Shaping a minibinder to the surface of DnaK

The surface this binder covers on DnaK, an Hsp70 chaperone from Gammaproteobacteria, combines exposed strand edges, a hydrophobic patch, methionine-bearing loops and a positively charged flank. The binder is a 78-residue miniprotein. All structures and outcomes here come from computation, so they are plausible predictions that no experiment has verified.

The target sequence: MKDVLLLDVTPLSLGIETMGGVMTALISKNTTIPTKHSQVFSTAEDNQSAVTIHVLQGERKRASDNKSLGQFNLDGINPAPRGMPQIEVTFDIDADGILHVSAKDKNSGKEQKITIKRLPV

The starting binder: GNGYLMPELPPDDDIKKANIYPKPVDEDDDDKFILGFFFISLDNEIYEFEEEVDEDTFDEEQEKLYEEKKEEFKKLIQ

Computed backbone of the complex, before any changes:
Amino acid sequence: MKDVLLLDVTPLSLGIETMGGVMTALISKNTTIPTKHSQVFSTAEDNQSAVTIHVLQGERKRASDNKSLGQFNLDGINPAPRGMPQIEVTFDIDADGILHVSAKDKNSGKEQKITIKRLPV
Amino acid sequence: GNGYLMPELPPDDDIKKANIYPKPVDEDDDDKFILGFFFISLDNEIYEFEEEVDEDTFDEEQEKLYEEKKEEFKKLIQ
Repeated sequence: MKDVLLLDVTPLSLGIETMGGVMTALISKNTTIPTKHSQVFSTAEDNQSAVTIHVLQGERKRASDNKSLGQFNLDGINPAPRGMPQIEVTFDIDADGILHVSAKDKNSGKEQKITIKRLPV
Repeated sequence: GNGYLMPELPPDDDIKKANIYPKPVDEDDDDKFILGFFFISLDNEIYEFEEEVDEDTFDEEQEKLYEEKKEEFKKLIQ
């Protein structure tokens, strides 16, 4: 099925749920595709060993008020104070409108990802 | 176990790590948020600052407040 909404632009912002139950956008609405954006994040709690990457679409600040597109976990984060690990999250939308989301722990090199083949309208 | 992330902000002189974390002021009130700033100094001491913001000015105030809290942090570590 051809993705009418993603042939030229993303119609809504895309991002992840972050601490406090809010959405942090990585790709702003009406961004021309293909596009790729990365942002570095850190752990929100001391000695956090894993992170949930909850992928969202929408314009609301509360994560629960946006459309959930999927989620995955990245584990194996070495014990450290909160704020010290560096987790790079990348959103990559190809020309066919397929969204690839990855999270990489810059210390361990460990990476996890999800592919979202069709963004809902 | 599992948790969530907070965005990293660009560090500056004397700042080893900087992060921002928004959170709602009240579960039932989605008009107001707290912007928290979490700094780690070069000698590994932790400093936190919080500011209440309105939802509709949230993104606009983030950069301004980060600059203000960086200056506040630098004064504290001198």

At the start, the binder's N-terminal segment runs along the target, forming backbone hydrogen bonds and setting Leu5 against target Phe41, Val51 and Ile87. Binder Lys16, Lys17, Phe38 and Ile40 gather around the target loop from Arg82 to Met84, while an acidic binder loop approaches target Arg62. Each round makes substitutions in the parent, the best design so far, and is compared with it.

The first round makes Phe38→Leu, in the binder's third strand, where the ring rests on target Arg82 and Gly83. Is this a predicted improvement in binding? Yes, an improvement, and the variant becomes the parent. Leucine only grazes those residues, and binder Lys17 loses its contacts with Gly83. The contacts do not explain the gain, though a smaller side chain may fit more easily beside this loop.

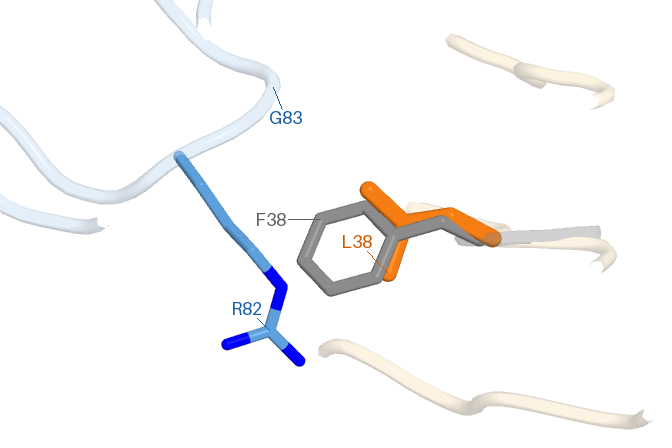
Phe38→Leu beside target Arg82 and Gly83, with the old side chain in gray, the new one in orange and target residues in blue. These views use one predicted model apiece and draw its polar contacts as dashes; some don't hold up in repeat predictions, and the text doesn't count them.

Next comes Met6→Phe + Pro7→Gln, in the first strand. Met6 lies against target Thr43 and Ala44 and pairs its backbone with Ser42, while Pro7 touches target Thr18 and Phe41. Do these substitutions improve modelled complementarity? No, predicted binding worsens greatly, and the parent stays. Phe6 keeps the backbone bond and reaches target Met19, but Gln7 trades Thr18 for Gln39, and binder Gly1 loses its hydrogen bonds. A bulky ring or the loss of proline's rigidity could be responsible.

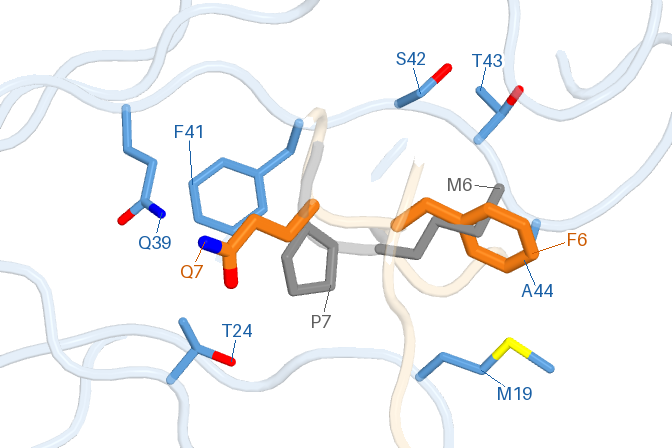
Met6→Phe + Pro7→Gln among target Met19, Gln39, Phe41, Ser42, Thr43 and Ala44.

Phe33, in the third strand, contacts target Val22 and Lys61. What is the predicted verdict on Phe33→Tyr: tighter, looser or the same? About the same, so it is not kept. Tyrosine holds on to Val22 but leaves Lys61, and its hydroxyl finds no hydrogen-bond partner on the target.

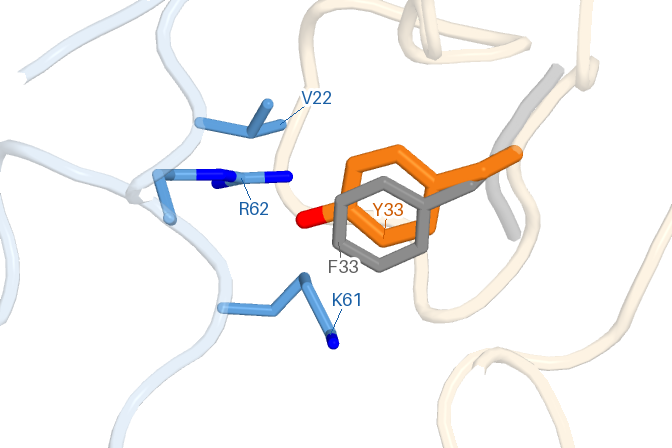
Phe33→Tyr near target Val22, Lys61 and Arg62.

Asp30→His + Phe33→Gln changes that same ring along with a loop aspartate that brushes target Arg62. Is the result expected to be a weaker binder? Yes, far weaker, and it is set aside. No reliable placement on the target emerges, so new contacts cannot be read. Losing hydrophobic cover for target Val22, or a negative charge near the basic flank, may matter, but the pair does not separate these possibilities.

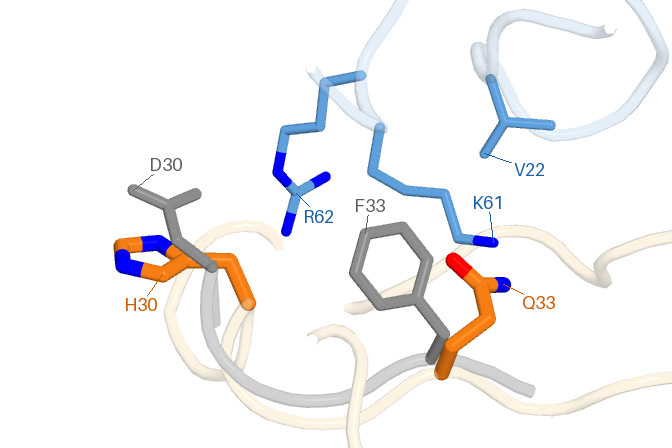
Asp30→His + Phe33→Gln with target Val22, Lys61 and Arg62.

Leu5→Met + Met6→Tyr returns to the first strand. Leu5 nestles among target Phe41, Ser42, Val51 and Ile87, with a backbone bond to Met19, and Met6 lies along Thr43 and Ala44. Does the pair disrupt the modelled association? Yes, severely, and the parent is retained. The binder's position becomes uncertain. These neighbors probably need a close fit, which either a flexible methionine at 5 or a large ring at 6 could spoil.

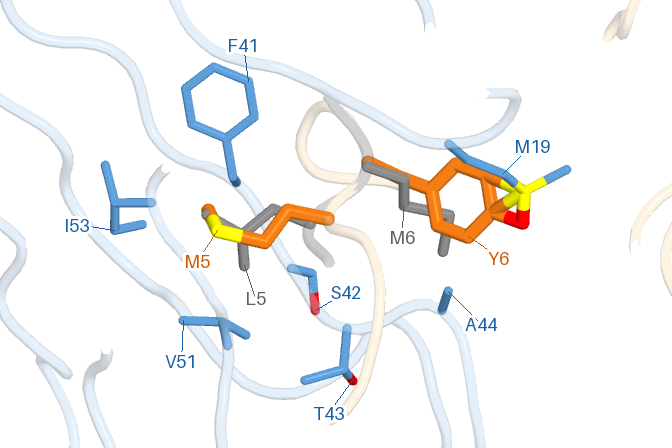
Leu5→Met + Met6→Tyr with target Met19, Phe41, Ser42, Thr43, Ala44 and Val51.

In the N-terminal loop, Gly3 forms backbone bonds with target Ala50 and Thr52; in the second strand, Pro22 touches target Val22. Does Gly3→Asn + Pro22→Ala represent a predicted improvement? Yes, and both substitutions are carried forward. Asn3 keeps the backbone bond to Thr52 and lies against Ala50, Val51 and Thr52, while Ala22 still meets Val22. Binder Glu8 and Asn19 gain hydrogen bonds to target Gln86 and Gly83, respectively, although Gly1 loses its own. Filling the space beside glycine plausibly helps, but neither substitution is tested alone.

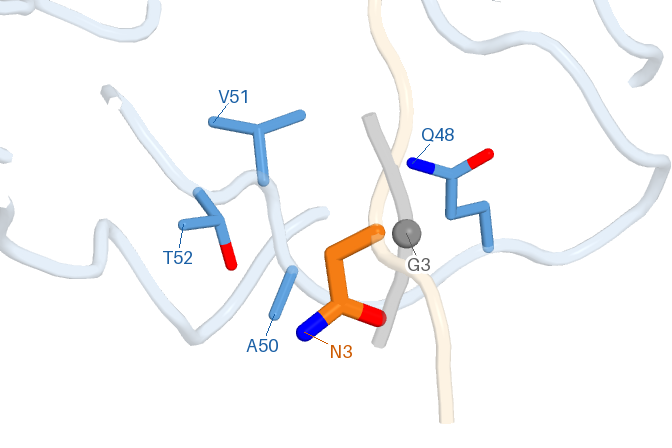
Gly3→Asn beside target Gln48, Ala50, Val51 and Thr52.

The following round makes Asn2→Gly + Lys17→Arg. Asn2 has no lasting target contact, whereas Lys17, in the second strand, rests on target Met84 and bonds to its backbone. Does the computed fit improve? Yes, predicted binding improves, and this becomes the parent. Arg17 keeps that bond, spreads across Gly83, Met84 and Gln86, and adds a hydrogen bond to Gln86. Gly2 skims target Glu45 and Gln48, and binder Tyr4 gains a backbone bond to Ala44. Arginine's broad hydrogen-bonding tip seems suited to this loop, though glycine may share the credit.

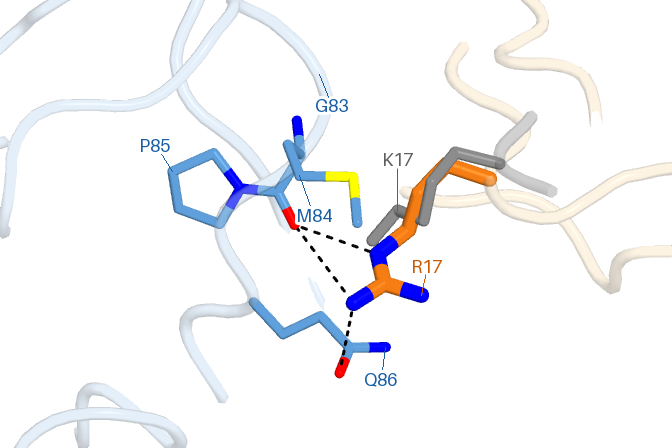
Lys17→Arg against target Gly83, Met84, Pro85 and Gln86.

Met6 now touches target Met19 and Ala44, and Arg17 has the contacts just described. Is Met6→Leu + Arg17→Leu predicted to bind more tightly, more loosely or the same? Much more loosely, so it is dropped. Leu6 keeps similar neighbors, but Leu17 touches only Met84 and loses arginine's hydrogen bonds. Binder Tyr4 also loses its bond to Ala44. A nonpolar tip at 17 is one likely cost, and branching at 6 may be another.

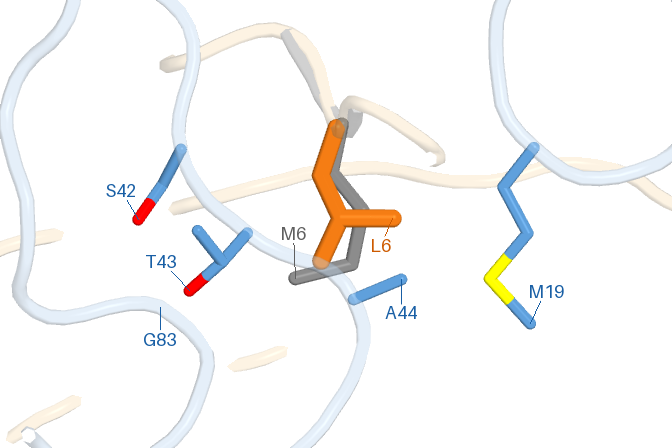
Met6→Leu near target Met19, Ser42, Thr43, Ala44 and Gly83.

Lys16, in the second strand, leans on target Met84, while Ile34, in the third, makes no persistent target contact. Does Lys16→Glu + Ile34→Thr weaken predicted binding? No, it is essentially unchanged, and the parent stands. Glu16 still leans on Met84, and Thr34 stays clear of the target. The contact at 16 probably uses the side chain's carbon stem, which would explain why reversing the charge is tolerated.

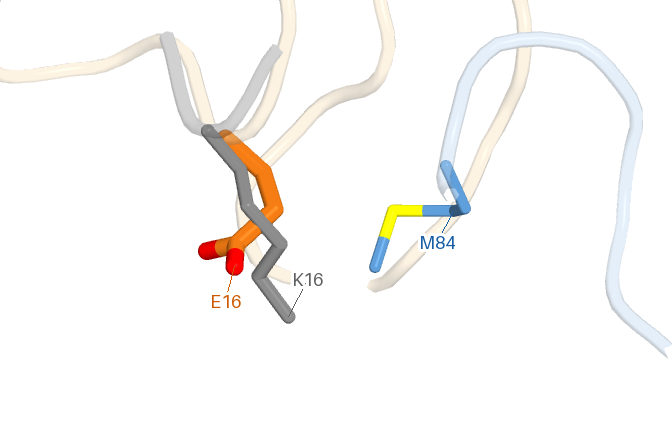
Lys16→Glu next to target Met84.

Asn3 covers target Ala50, Val51 and Thr52, bonding to Thr52 through both backbone and side chain. Does Asn3→Val disrupt the computed association? No, it is about the same, and asparagine stays. Valine gives up Ala50 and the side-chain bond but preserves the rest. Backbone pairing and modest packing therefore appear sufficient here.

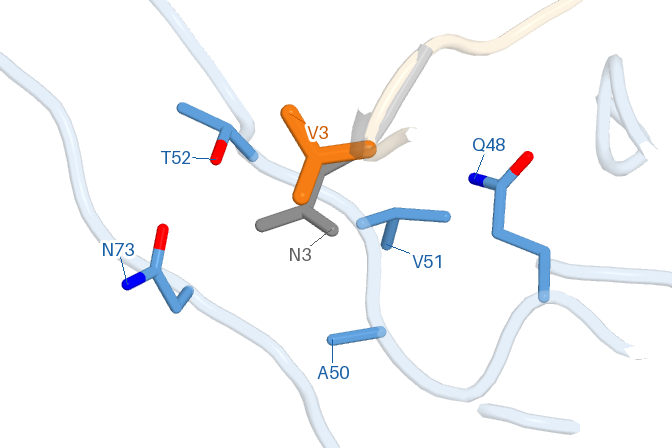
Asn3→Val near target Gln48, Ala50, Val51, Thr52 and Asn73.

Ala22 touches target Val22, and Asp26, in the acidic loop, bonds through its backbone to target Arg62. Is Ala22→Val + Asp26→Ser a modelled improvement? No, binding is predicted to be neither better nor worse, and neither substitution is kept. The new valine retains its contact and adds a backbone bond to target Gly20. Ser26 lets go of Arg62, as do binder Pro24 and Glu27, while Asp30 and Phe33 gain contacts with it. The loop seems to have alternative ways of holding this arginine.

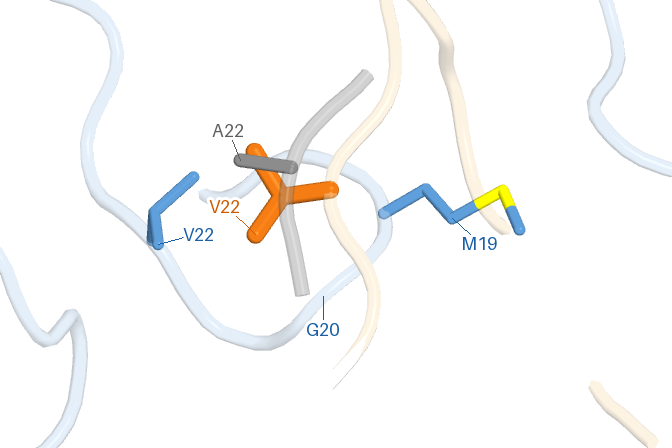
Ala22→Val beside target Met19, Gly20 and Val22.

Leu5→Pro + Lys16→Arg alters the leucine that meets target Phe41 and Val51 and pairs its backbone with Met19, together with the lysine on Met84. Does predicted complementarity improve? No, it worsens sharply, leaving the parent in place. The model cannot settle on a bound arrangement. Proline is the likelier cause, because it lacks a backbone NH and fits poorly in paired strands, whereas arginine keeps lysine's charge and long stem.

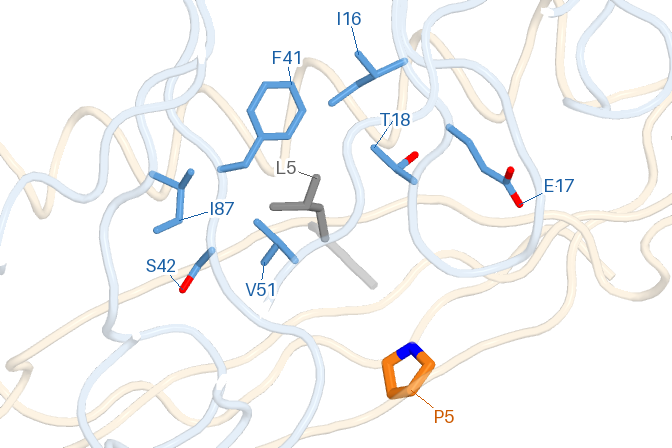
Leu5→Pro, with the variant laid onto the parent's pose, near target Ile16, Thr18, Phe41, Val51 and Ile87.

Arg17 bonds to target Met84 and Gln86, and Ile40, in the third strand, covers target Gly83 and Met84. What is the predicted verdict on Arg17→Asp + Ile40→Arg? Looser, so the parent remains. Asp17 hardly reaches the loop and makes neither bond, and binder Glu8 also loses its bond to Gln86. Arg40 touches Met84 and bonds to the backbone of target Arg82. That gain apparently cannot offset a short side chain at 17, or the new arginine may bring a cost of its own.

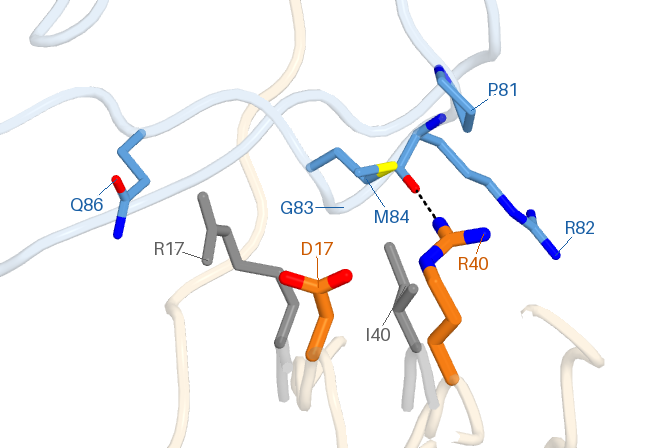
Arg17→Asp + Ile40→Arg around target Pro81, Arg82, Gly83, Met84 and Gln86.

Ile40→Phe + Phe58→Tyr changes the same isoleucine and a helix residue resting on target Lys61. Is this expected to be a weaker binder? No, predicted binding is little changed, and the variant is not adopted. Phe40 keeps Gly83 and Met84 and extends to target Pro81, Tyr58 stays on Lys61, and binder Ala22 slips off target Val22. Both sites seem to accept a larger side chain without clear benefit.

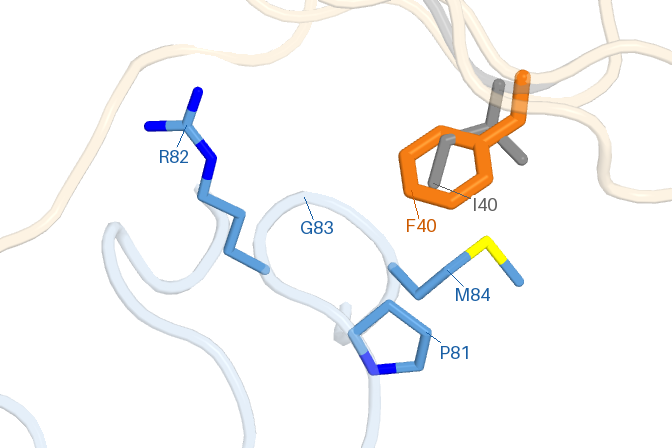
Ile40→Phe over target Pro81, Arg82, Gly83 and Met84.

Met6 contacts target Met19 and Ala44, and Lys16 contacts target Met84. Does Met6→Leu + Lys16→Gly disrupt the predicted association? Yes, badly, and it is discarded. Leu6 keeps its backbone bond to Ser42 and adds Thr43, but Gly16 loses hold of the target, and Arg17 loses its bond to Gln86. Glycine may loosen the second strand. Still, every variant replacing Met6 fares far worse, which casts suspicion on leucine too, although position 6 never changes alone.

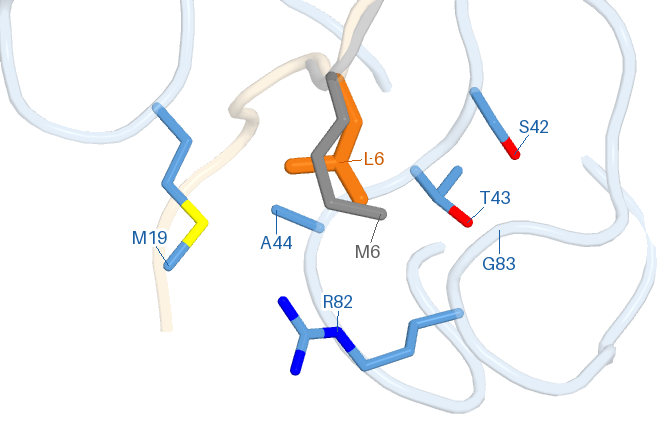
Met6→Leu among target Met19, Ser42, Thr43, Ala44, Arg82 and Gly83.

Arg17→Trp changes only the residue spanning target Gly83, Met84 and Gln86. Does it represent a predicted improvement? No, a large regression, and arginine stays. Tryptophan touches Met84 and Gln86 but hydrogen-bonds to neither, and binder Lys16 loses contact with Met84. This isolated change suggests that bulk cannot replace a long, flexible hydrogen-bond donor, in keeping with the leucine and aspartate variants.

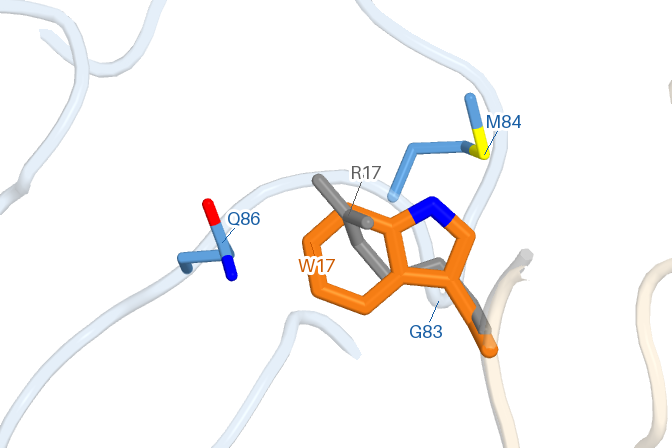
Arg17→Trp against target Gly83, Met84 and Gln86.

The best design overall carries Asn2→Gly + Gly3→Asn + Lys17→Arg + Pro22→Ala + Phe38→Leu. It is predicted to bind far better than the starting design, with a confidently modelled interface.

Its sequence: GGNYLMPELPPDDDIKRANIYAKPVDEDDDDKFILGFLFISLDNEIYEFEEEVDEDTFDEEQEKLYEEKKEEFKKLIQ

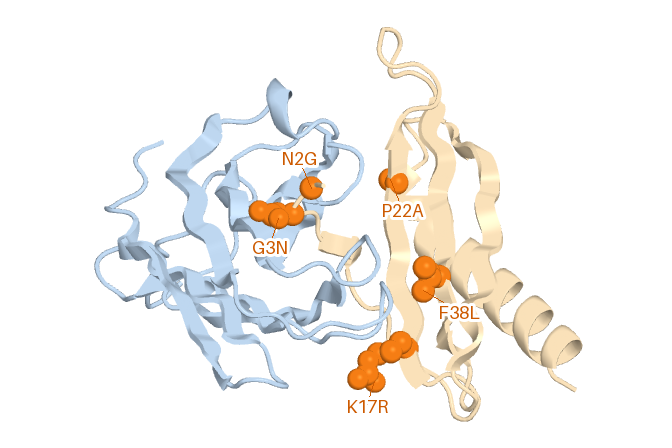
The whole final complex, with the target in pale blue, the binder in pale orange and side chains that differ from the start as orange spheres.

The predictions favor a binder whose residues 3 to 8 form backbone bonds with target Thr52, Ala44, Met19, Ser42 and Val40. Along that stretch they favor leucine at 5 against target Phe41 and Val51, unbranched methionine at 6 and proline at 7, although the evidence comes from paired substitutions. Position 3 accepts asparagine or valine.

At the target's Arg82 to Gln86 segment, the predictions favor arginine at binder position 17, a side chain with a carbon stem at 16, leucine over phenylalanine at 38 and a hydrophobic residue at 40. On the basic flank, they support keeping an aromatic ring at 33 against target Val22, with acidic residues near Lys61 and Arg62. They argue against proline at 5, replacing Met6, glycine at 16, and short or hydrophobic side chains at 17. Extra contacts alone are no assurance of better predicted binding.